The binder covers a patch of β-strands and neighbouring loops on a DUF3019 domain-containing protein from Paraglaciecola, a surface that mixes nonpolar and aromatic side chains with positive charges. It is an 84-residue minibinder that meets the target with its first two helices. All structures and binding outcomes here come from computation, not experiment.

Target sequence: MFFKRQLIGMFLLFYGVSLSSNAQQELIGESSLLVQPNKCVALNQGRDCFAKIMVSWRQSTENDYCLFVKVVERPPLLIKCWDSVNQAQWEYEFQSAMDGHFILMEKSSDKVLASATIQVSWLYKANTRKRRWRLF

Starting binder sequence: DEIEEFLERLLRRMQSSGISVEITIDVVKRVHALMEFARENAGSEEGRRIARRRMRRLLRRVRRVLRNPEIIEMIRNFLEYVIQ

Backbone model:
């Protein structure tokens, strides 16, 4: 009984520490790229949403980095690169009818370093029958 | 549609000015409702008076929520155009 209680306590303590470290690493990876605002509203479903967003990122290493934006059903679009830096702030003119997934990568590799999302929503459904019939 | 084109410009302007999505939705929906009311009712002087009263109340609310005189003026100018 004494050994079982000690083993459970130590196991939970080690397991908890490991889980916390892994979770913090994942959050740090996500949090090293920030887009503000992270929401954009279009007037109607299917219309482009336009927003100026501030993109901010930080890495521990000075290197060459590129930022891409991925929208569903479109290829990733290269939008900015920086050389010999470890952080940047940059204003981006976002235009899309669908969510944007920003991806920070090293220029010399395909290693994804961080990601962030801007969510697109709309006020009204697309293409309503507001154009009523005309009998003329 | 002139109203839809304006609402697109308003949304774009508010979101480029760092205004929260919640405030943006509230303001745009209120402006839309008033513009549709004004378009439906501006054929009569009584309708125009009601629309102008509602415009003043809307702008007072918008001034409290936004600290952006350019956006407020943008809304006012187009509402006055619609009301005539």
């Amino acid at each position: 009984m004494f050994f079982k209680r000690q083993l459970i306590g130590m196991f939970l303590l080690f397991y908890g520490v490991s889980l916390s470290s892994n979770a913090q690493q994942e959050l740090i990876g996500e949090s090293s790229l920030l887009v503000q605002p992270n929401k954009c509203v279009a007037l109607n479903q299917g219309r482009d949403c336009f927003a100026k967003i501030m993109v901010s990122w930080r890495q521990s290493t000075e290197n060459d980095y590129c930022l891409f934006v991925k929208v569903v059903e479109r290829p990733p679009l290269l939008i900015k690169c920086w050389d010999s830096v470890n952080q940047a702030q940059w204003e981006y003119e976002f235009q899309s009818a669908m969510d944007g997934h920003f991806i920070l990568m090293e220029k010399s590799s395909d290693k994804v370093l961080a990601s962030a999302t801007i969510q697109v929503s709309w006020l009204y459904k697309a293409n309503t029958r507001k154009r009523r019939w005309r009998l003329f | 549609d002139e109203i839809e084109e304006f609402l697109e410009r308003l949304l774009r302007r508010m979101q480029s000015s760092g205004i929260s999505v919640e405030i943006t939705i509230d303001v745009v929906k209120r402006v839309h409702a008033l513009m549709e009311f004004a378009r439906e009712n501006a054929g009569s002087e009584e309708g125009r008076r009601i629309a102008r009263r509602r415009m003043r109340r809307l702008l007072r609310r918008v001034r409290r929520v936004l600290r952006n005189p350019e956006i407020i003026e943008m809304i006012r100018n187009f509402l006055e155009y619609v009301i005539q």

Every substitution is made in the binder, on the best design so far. Trial 1 puts methionine in place of Gln15, a first-helix residue that lies against the target's Cys40 and Val41 and hydrogen-bonds to the Val41 backbone. Predicted binding is weaker, and the binder cannot be placed reliably. Methionine has similar reach but lacks the amide that probably anchors this spot.

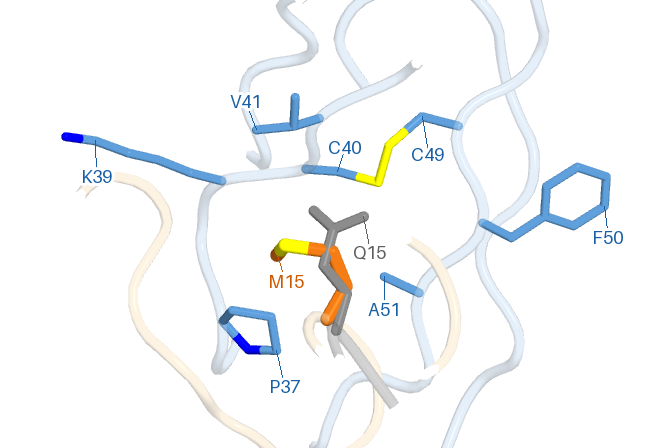
Methionine (new, orange) in place of Gln15 (old, gray), with target residues in blue, including Cys40 and Val41. Here and below, any dashes link polar atoms that lie close in one sampled model; a bond that most other predictions lack is treated as absent in the text.

Trial 2 tries alanine in place of Leu11, which sits among the target's Val41, Leu43 and Leu123. Computed binding goes down sharply, leaving the pose uncertain. A methyl group is probably too small to fill this hydrophobic patch.

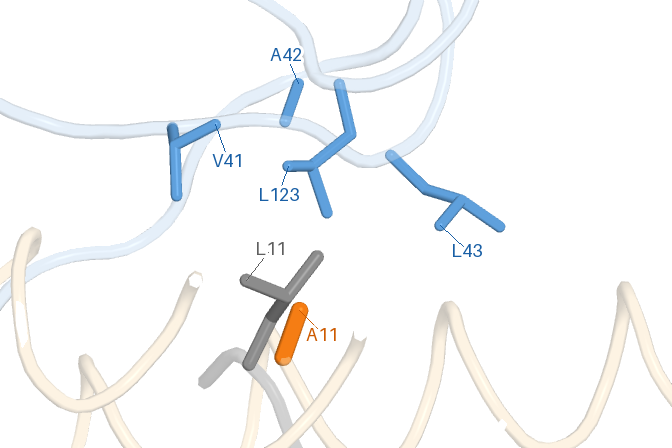
Alanine in place of Leu11, with target Val41, Leu43 and Leu123.

Trial 3 has phenylalanine in place of His32, which rests against the target's Tyr124 from the second helix and hydrogen-bonds to it. The design ranks about the same and is not kept. Ring contact survives without the hydrogen bond, suggesting that the bond is dispensable.

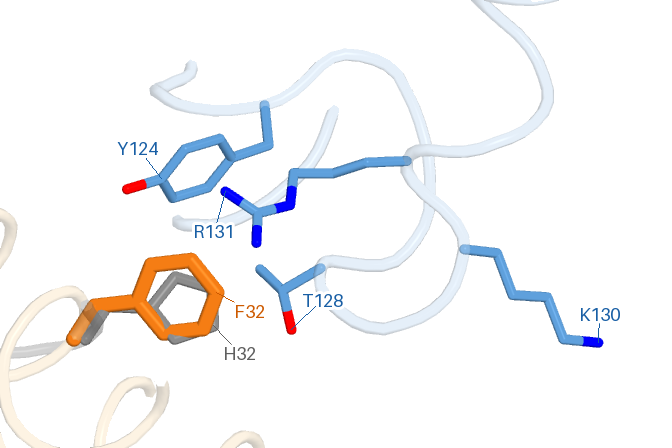
Phenylalanine in place of His32, with target Tyr124 and Lys130.

Trial 4 combines threonine in place of Ser16, tyrosine in place of Val21 and phenylalanine in place of His32. On the target, the old residues touch Lys52, the Lys39 and Val41 pair, and Tyr124, respectively. Predicted binding is much stronger, and all three substitutions carry forward.

Thr16 lies against the target's Phe50 and Ala51, Tyr21 spans Lys39 through Val41 and hydrogen-bonds to Ser121, and Phe32 stays on Tyr124. The binder's Gln15 also gains a backbone-to-backbone hydrogen bond with Lys52. Since Phe32 alone changes little, fuller coverage of the strands by Thr16, Tyr21 or both is the likely cause.

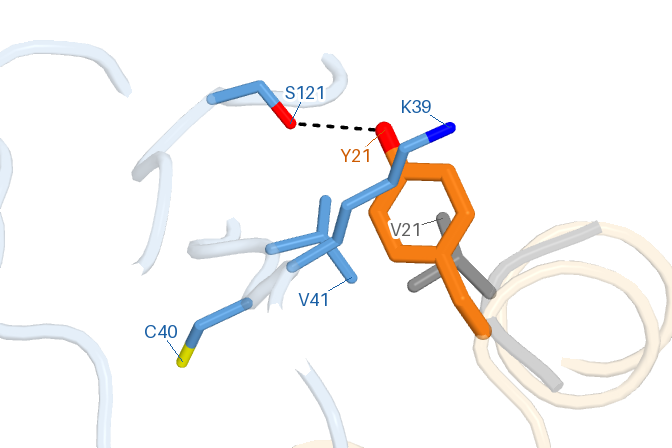
Tyrosine in place of Val21, with target Lys39, Val41 and Ser121.

Trial 5 puts aspartate in place of the binder's Glu40, a second-helix residue with no lasting hold on the target. This design ranks better and becomes the best so far. The shorter acid makes no persistent contact either, so the contacts do not explain the gain.

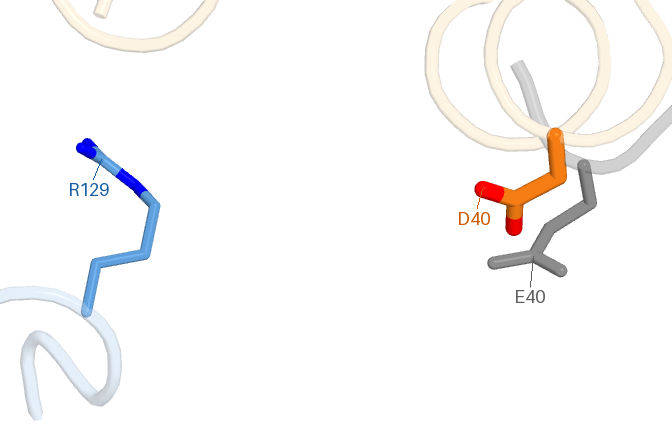
Aspartate in place of Glu40, with target Arg129.

Trial 6 tests arginine in place of Tyr21, whose ring covers the target's Lys39 and Val41 while its hydroxyl bonds to Ser121. The variant is expected to be a much weaker binder, and its placement is unreliable. Arginine probably fits the nonpolar surface poorly and may be repelled by Lys39.

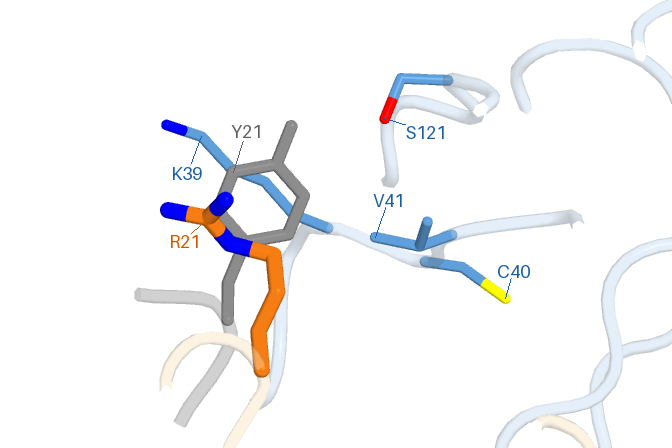
Arginine in place of Tyr21, with target Lys39, Val41 and Ser121.

Trial 7 uses valine in place of Ile25, the second helix's contact with the target's Leu123. Computed binding holds level, and isoleucine stays. Valine still reaches Leu123, so the smaller branched side chain seems sufficient. Tyr21 loses its hydrogen bond to the target's Ser121, hinting that this bond is not essential.

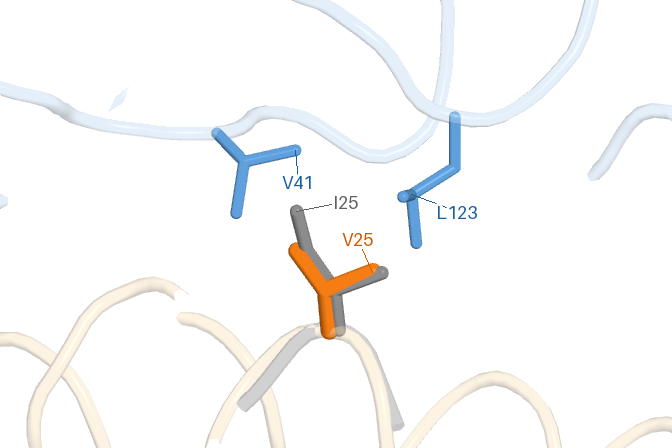
Valine in place of Ile25, with target Val41 and Leu123.

Trial 8 places arginine in place of Glu73, on the fourth helix and clear of the target. The ranking hardly moves, and glutamate stays. Arginine also remains outside the interface, presumably why the charge reversal matters little.

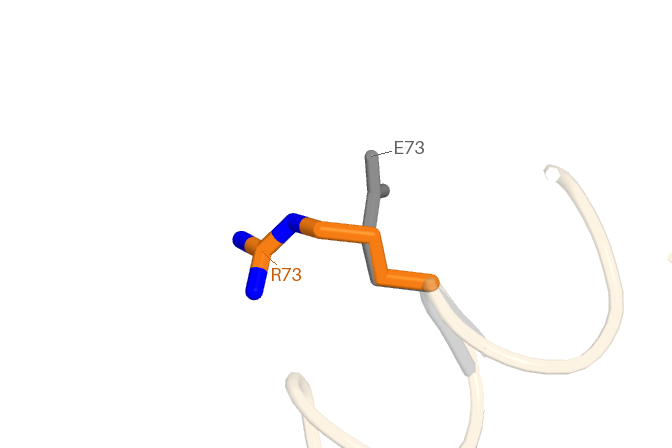
Arginine in place of Glu73, with the old binder overlaid on the new pose and no target residue near enough to draw.

Trial 9 brings serine in place of Leu11, asparagine in place of Arg12 and tyrosine in place of Phe32. Leu11 touches the target's Ala42, Leu43 and Leu123, Arg12 its Phe50, and Phe32 its Tyr124. Predicted binding is far weaker.

Asn12 and Tyr32 keep those partners, but Ser11 trades hydrophobic contact for a hydrogen bond to the target's Val41 backbone. The binder's Glu4 also lets go of Leu43 and Arg47. Given the alanine result, losing leucine is the likeliest cause, though it is not isolated here.

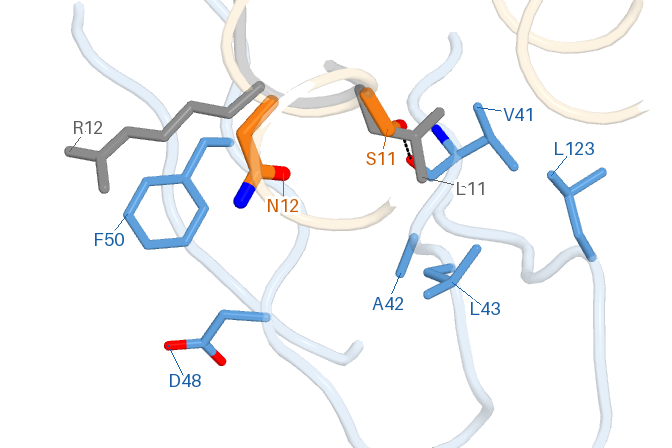
Serine in place of Leu11 and asparagine in place of Arg12, with target Val41, Leu43, Phe50 and Leu123.

Trial 10 joins tyrosine in place of Gln15, alanine in place of Tyr21 and tyrosine in place of Phe32. Gln15 and Tyr21 both lie on the target strand carrying Val41, and Phe32 meets Tyr124. The design ranks far worse, with no dependable pose. Losing the amide at 15 and the ring at 21 could each loosen the hold on that strand, but their effects cannot be separated.

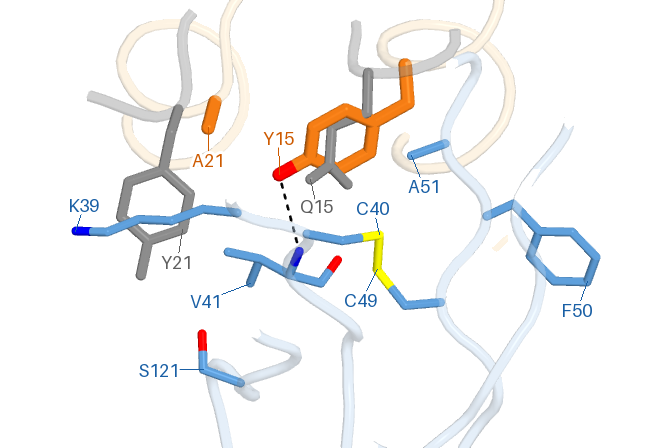
Tyrosine in place of Gln15 and alanine in place of Tyr21, with target Lys39, Cys40 and Val41.

Trial 11 tries aspartate in place of Glu4, which touches the target's Leu43 and forms salt bridges with Arg47 and Arg129. Predicted binding is essentially unchanged, so glutamate remains. Asp4 gives up Arg47 but keeps Leu43 and Arg129, which is apparently enough.

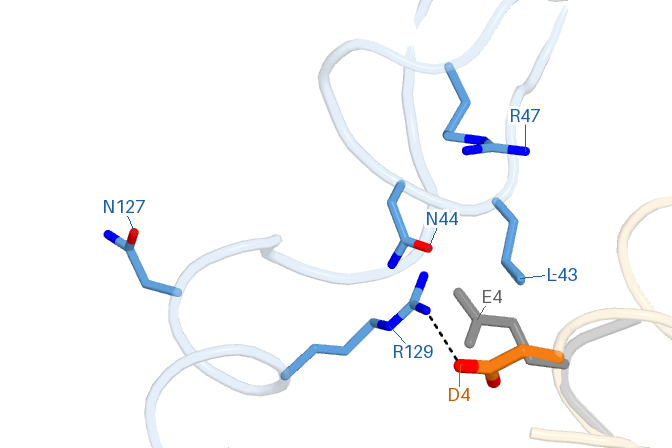
Aspartate in place of Glu4, with target Leu43, Arg47 and Arg129.

Trial 12 has aspartate in place of Glu8, which lies against the target's Leu43 and pairs with Arg47. Computed binding goes up, and the substitution is kept. Asp8 leaves Leu43 but holds the salt bridge, and the binder's Glu5 now pairs with Arg47 too. The shorter side chain may position the arginine where both acids can reach it.

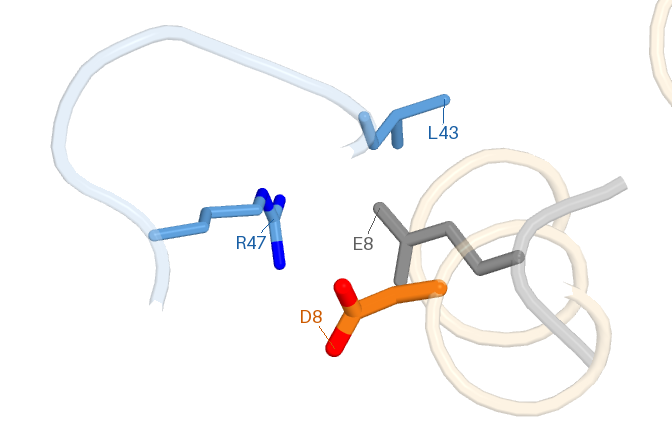
Aspartate in place of Glu8, with target Leu43 and Arg47.

Trial 13 puts tyrosine in place of Thr16, which touches the target's Phe50 and Ala51 and has a backbone hydrogen bond with Lys52. The result is expected to be a weaker binder. Tyr16 lies along Lys52 and hydrogen-bonds to the target's Glu93, but leaves Phe50 and Ala51, while Gln15 loses its backbone bond to Lys52. The bulky ring probably keeps the helix from sitting snugly against this strand.

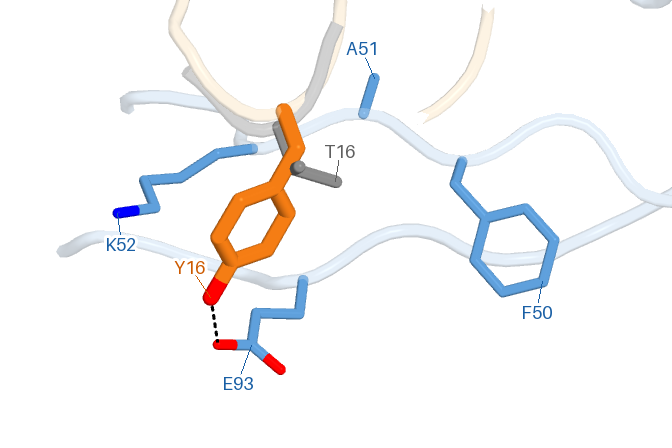
Tyrosine in place of Thr16, with target Phe50, Lys52 and Glu93.

Trial 14 tests tyrosine in place of Phe32, the neighbour of the target's Tyr124. It ranks about level, and phenylalanine is retained. The ring contact persists, and the binder's Arg39 comes near the target's similarly charged Lys130 without evident net cost. Histidine, phenylalanine and tyrosine all appear to supply an adequate ring here.

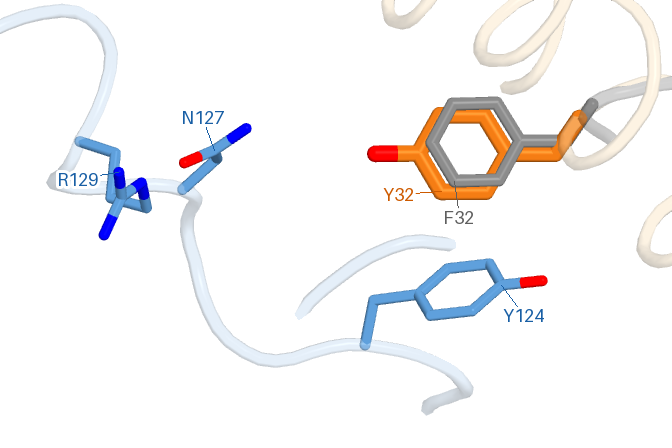
Tyrosine in place of Phe32, with target Tyr124 and Arg129.

Trial 15 uses serine in place of Gln15, which touches the target's Cys40, Val41 and Ala51 and hydrogen-bonds to the Val41 and Lys52 backbones. Computed binding goes down steeply. Serine only grazes Phe50, Ala51 and Lys52, and the binder's Leu11 shifts from Leu123 toward Val41. Together with methionine, this suggests that the site needs both reach and a polar tip.

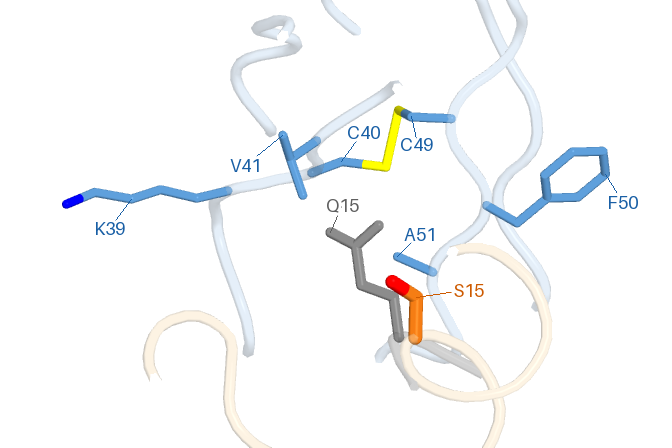
Serine in place of Gln15, with target Val41, Phe50 and Ala51.

Trial 16 combines isoleucine in place of Leu7, arginine in place of Tyr21 and isoleucine in place of Asp40. Leu7 touches the target's Leu43, Tyr21 meets Lys39, Val41 and Ser121, and Asp40 has no regular partner. The design ranks much worse and cannot be positioned with confidence. Arg21 alone causes a large predicted loss, so little can be concluded about either isoleucine.

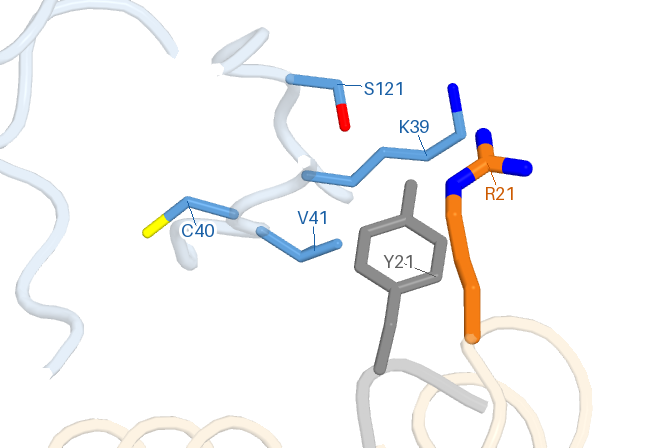
Arginine in place of Tyr21, with target Lys39, Cys40, Val41 and Ser121.

Trial 17 brings glycine in place of Asp1, glutamine in place of Arg12 and asparagine in place of Gln15. Asp1 brushes the target's Lys130, Arg12 rests on Phe50, and Gln15 bonds to the Val41 and Lys52 backbones. Predicted binding is much weaker.

Gly1 sits free and Gln12 keeps Phe50. Asn15 hydrogen-bonds to the target's Val41 and Phe50 backbones but loses the Lys52 bond. The binder's Thr16 leaves Phe50 and Ala51, and Glu5 releases Arg47. The shorter amide may shift the helix, although no substitution can be blamed alone.

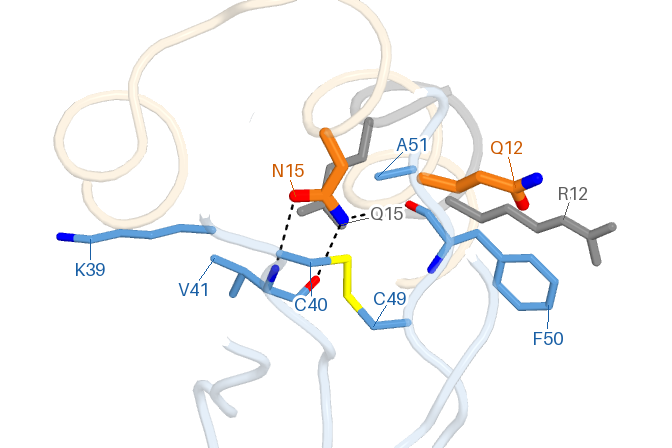
Asparagine in place of Gln15 and glutamine in place of Arg12, with target Val41, Phe50 and Ala51.

Trial 18 puts aspartate in place of Tyr21, the contact for the target's Lys39, Val41 and Ser121. The variant is expected to be a far weaker binder. Asp21 makes only faint contact with Lys39 despite their opposite charges. Since arginine also fares badly, this position probably needs nonpolar surface more than either charge.

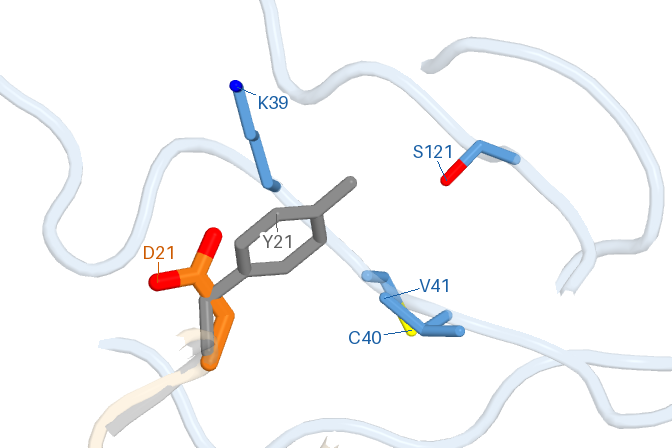
Aspartate in place of Tyr21, with target Lys39, Val41 and Ser121.

The best design overall comes from trial 12, carrying Asp8, Thr16, Tyr21, Phe32 and Asp40. It ranks far better than the start, and its interface is modelled with confidence.

Final binder sequence: DEIEEFLDRLLRRMQTSGISYEITIDVVKRVFALMEFARDNAGSEEGRRIARRRMRRLLRRVRRVLRNPEIIEMIRNFLEYVIQ

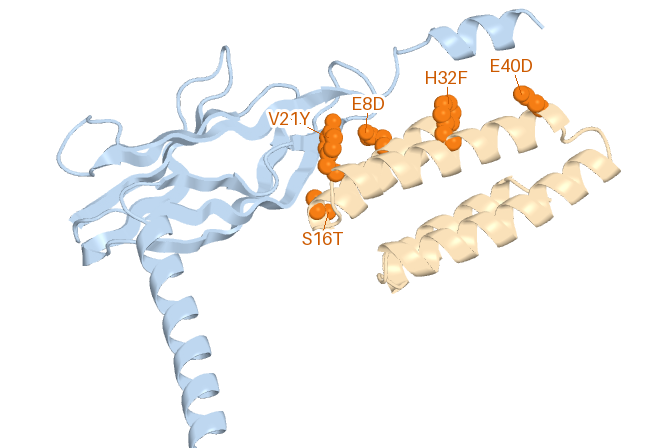
The final complex, with the target pale blue, the binder pale orange and side chains that differ from the start as orange spheres.

For this target, the predictions favor leucine at binder position 11 to fill the patch around Leu43 and Leu123, and glutamine at 15 to reach the Val41 backbone. They also favor the pairing of compact threonine at 16, against Phe50 and Ala51, with tyrosine at 21, over Lys39 and Val41. Acids at 5 and 8 suit the target's Arg47, with aspartate preferred at 8. Aspartate at 40 is favored for reasons the contacts leave open.

There is more freedom at binder position 4, which takes either acid, at 25, which takes isoleucine or valine, and at 32, which takes any of the rings tried. The predictions argue against shrinking Leu11, replacing Gln15, putting a bulky ring at 16 or placing either charge at 21.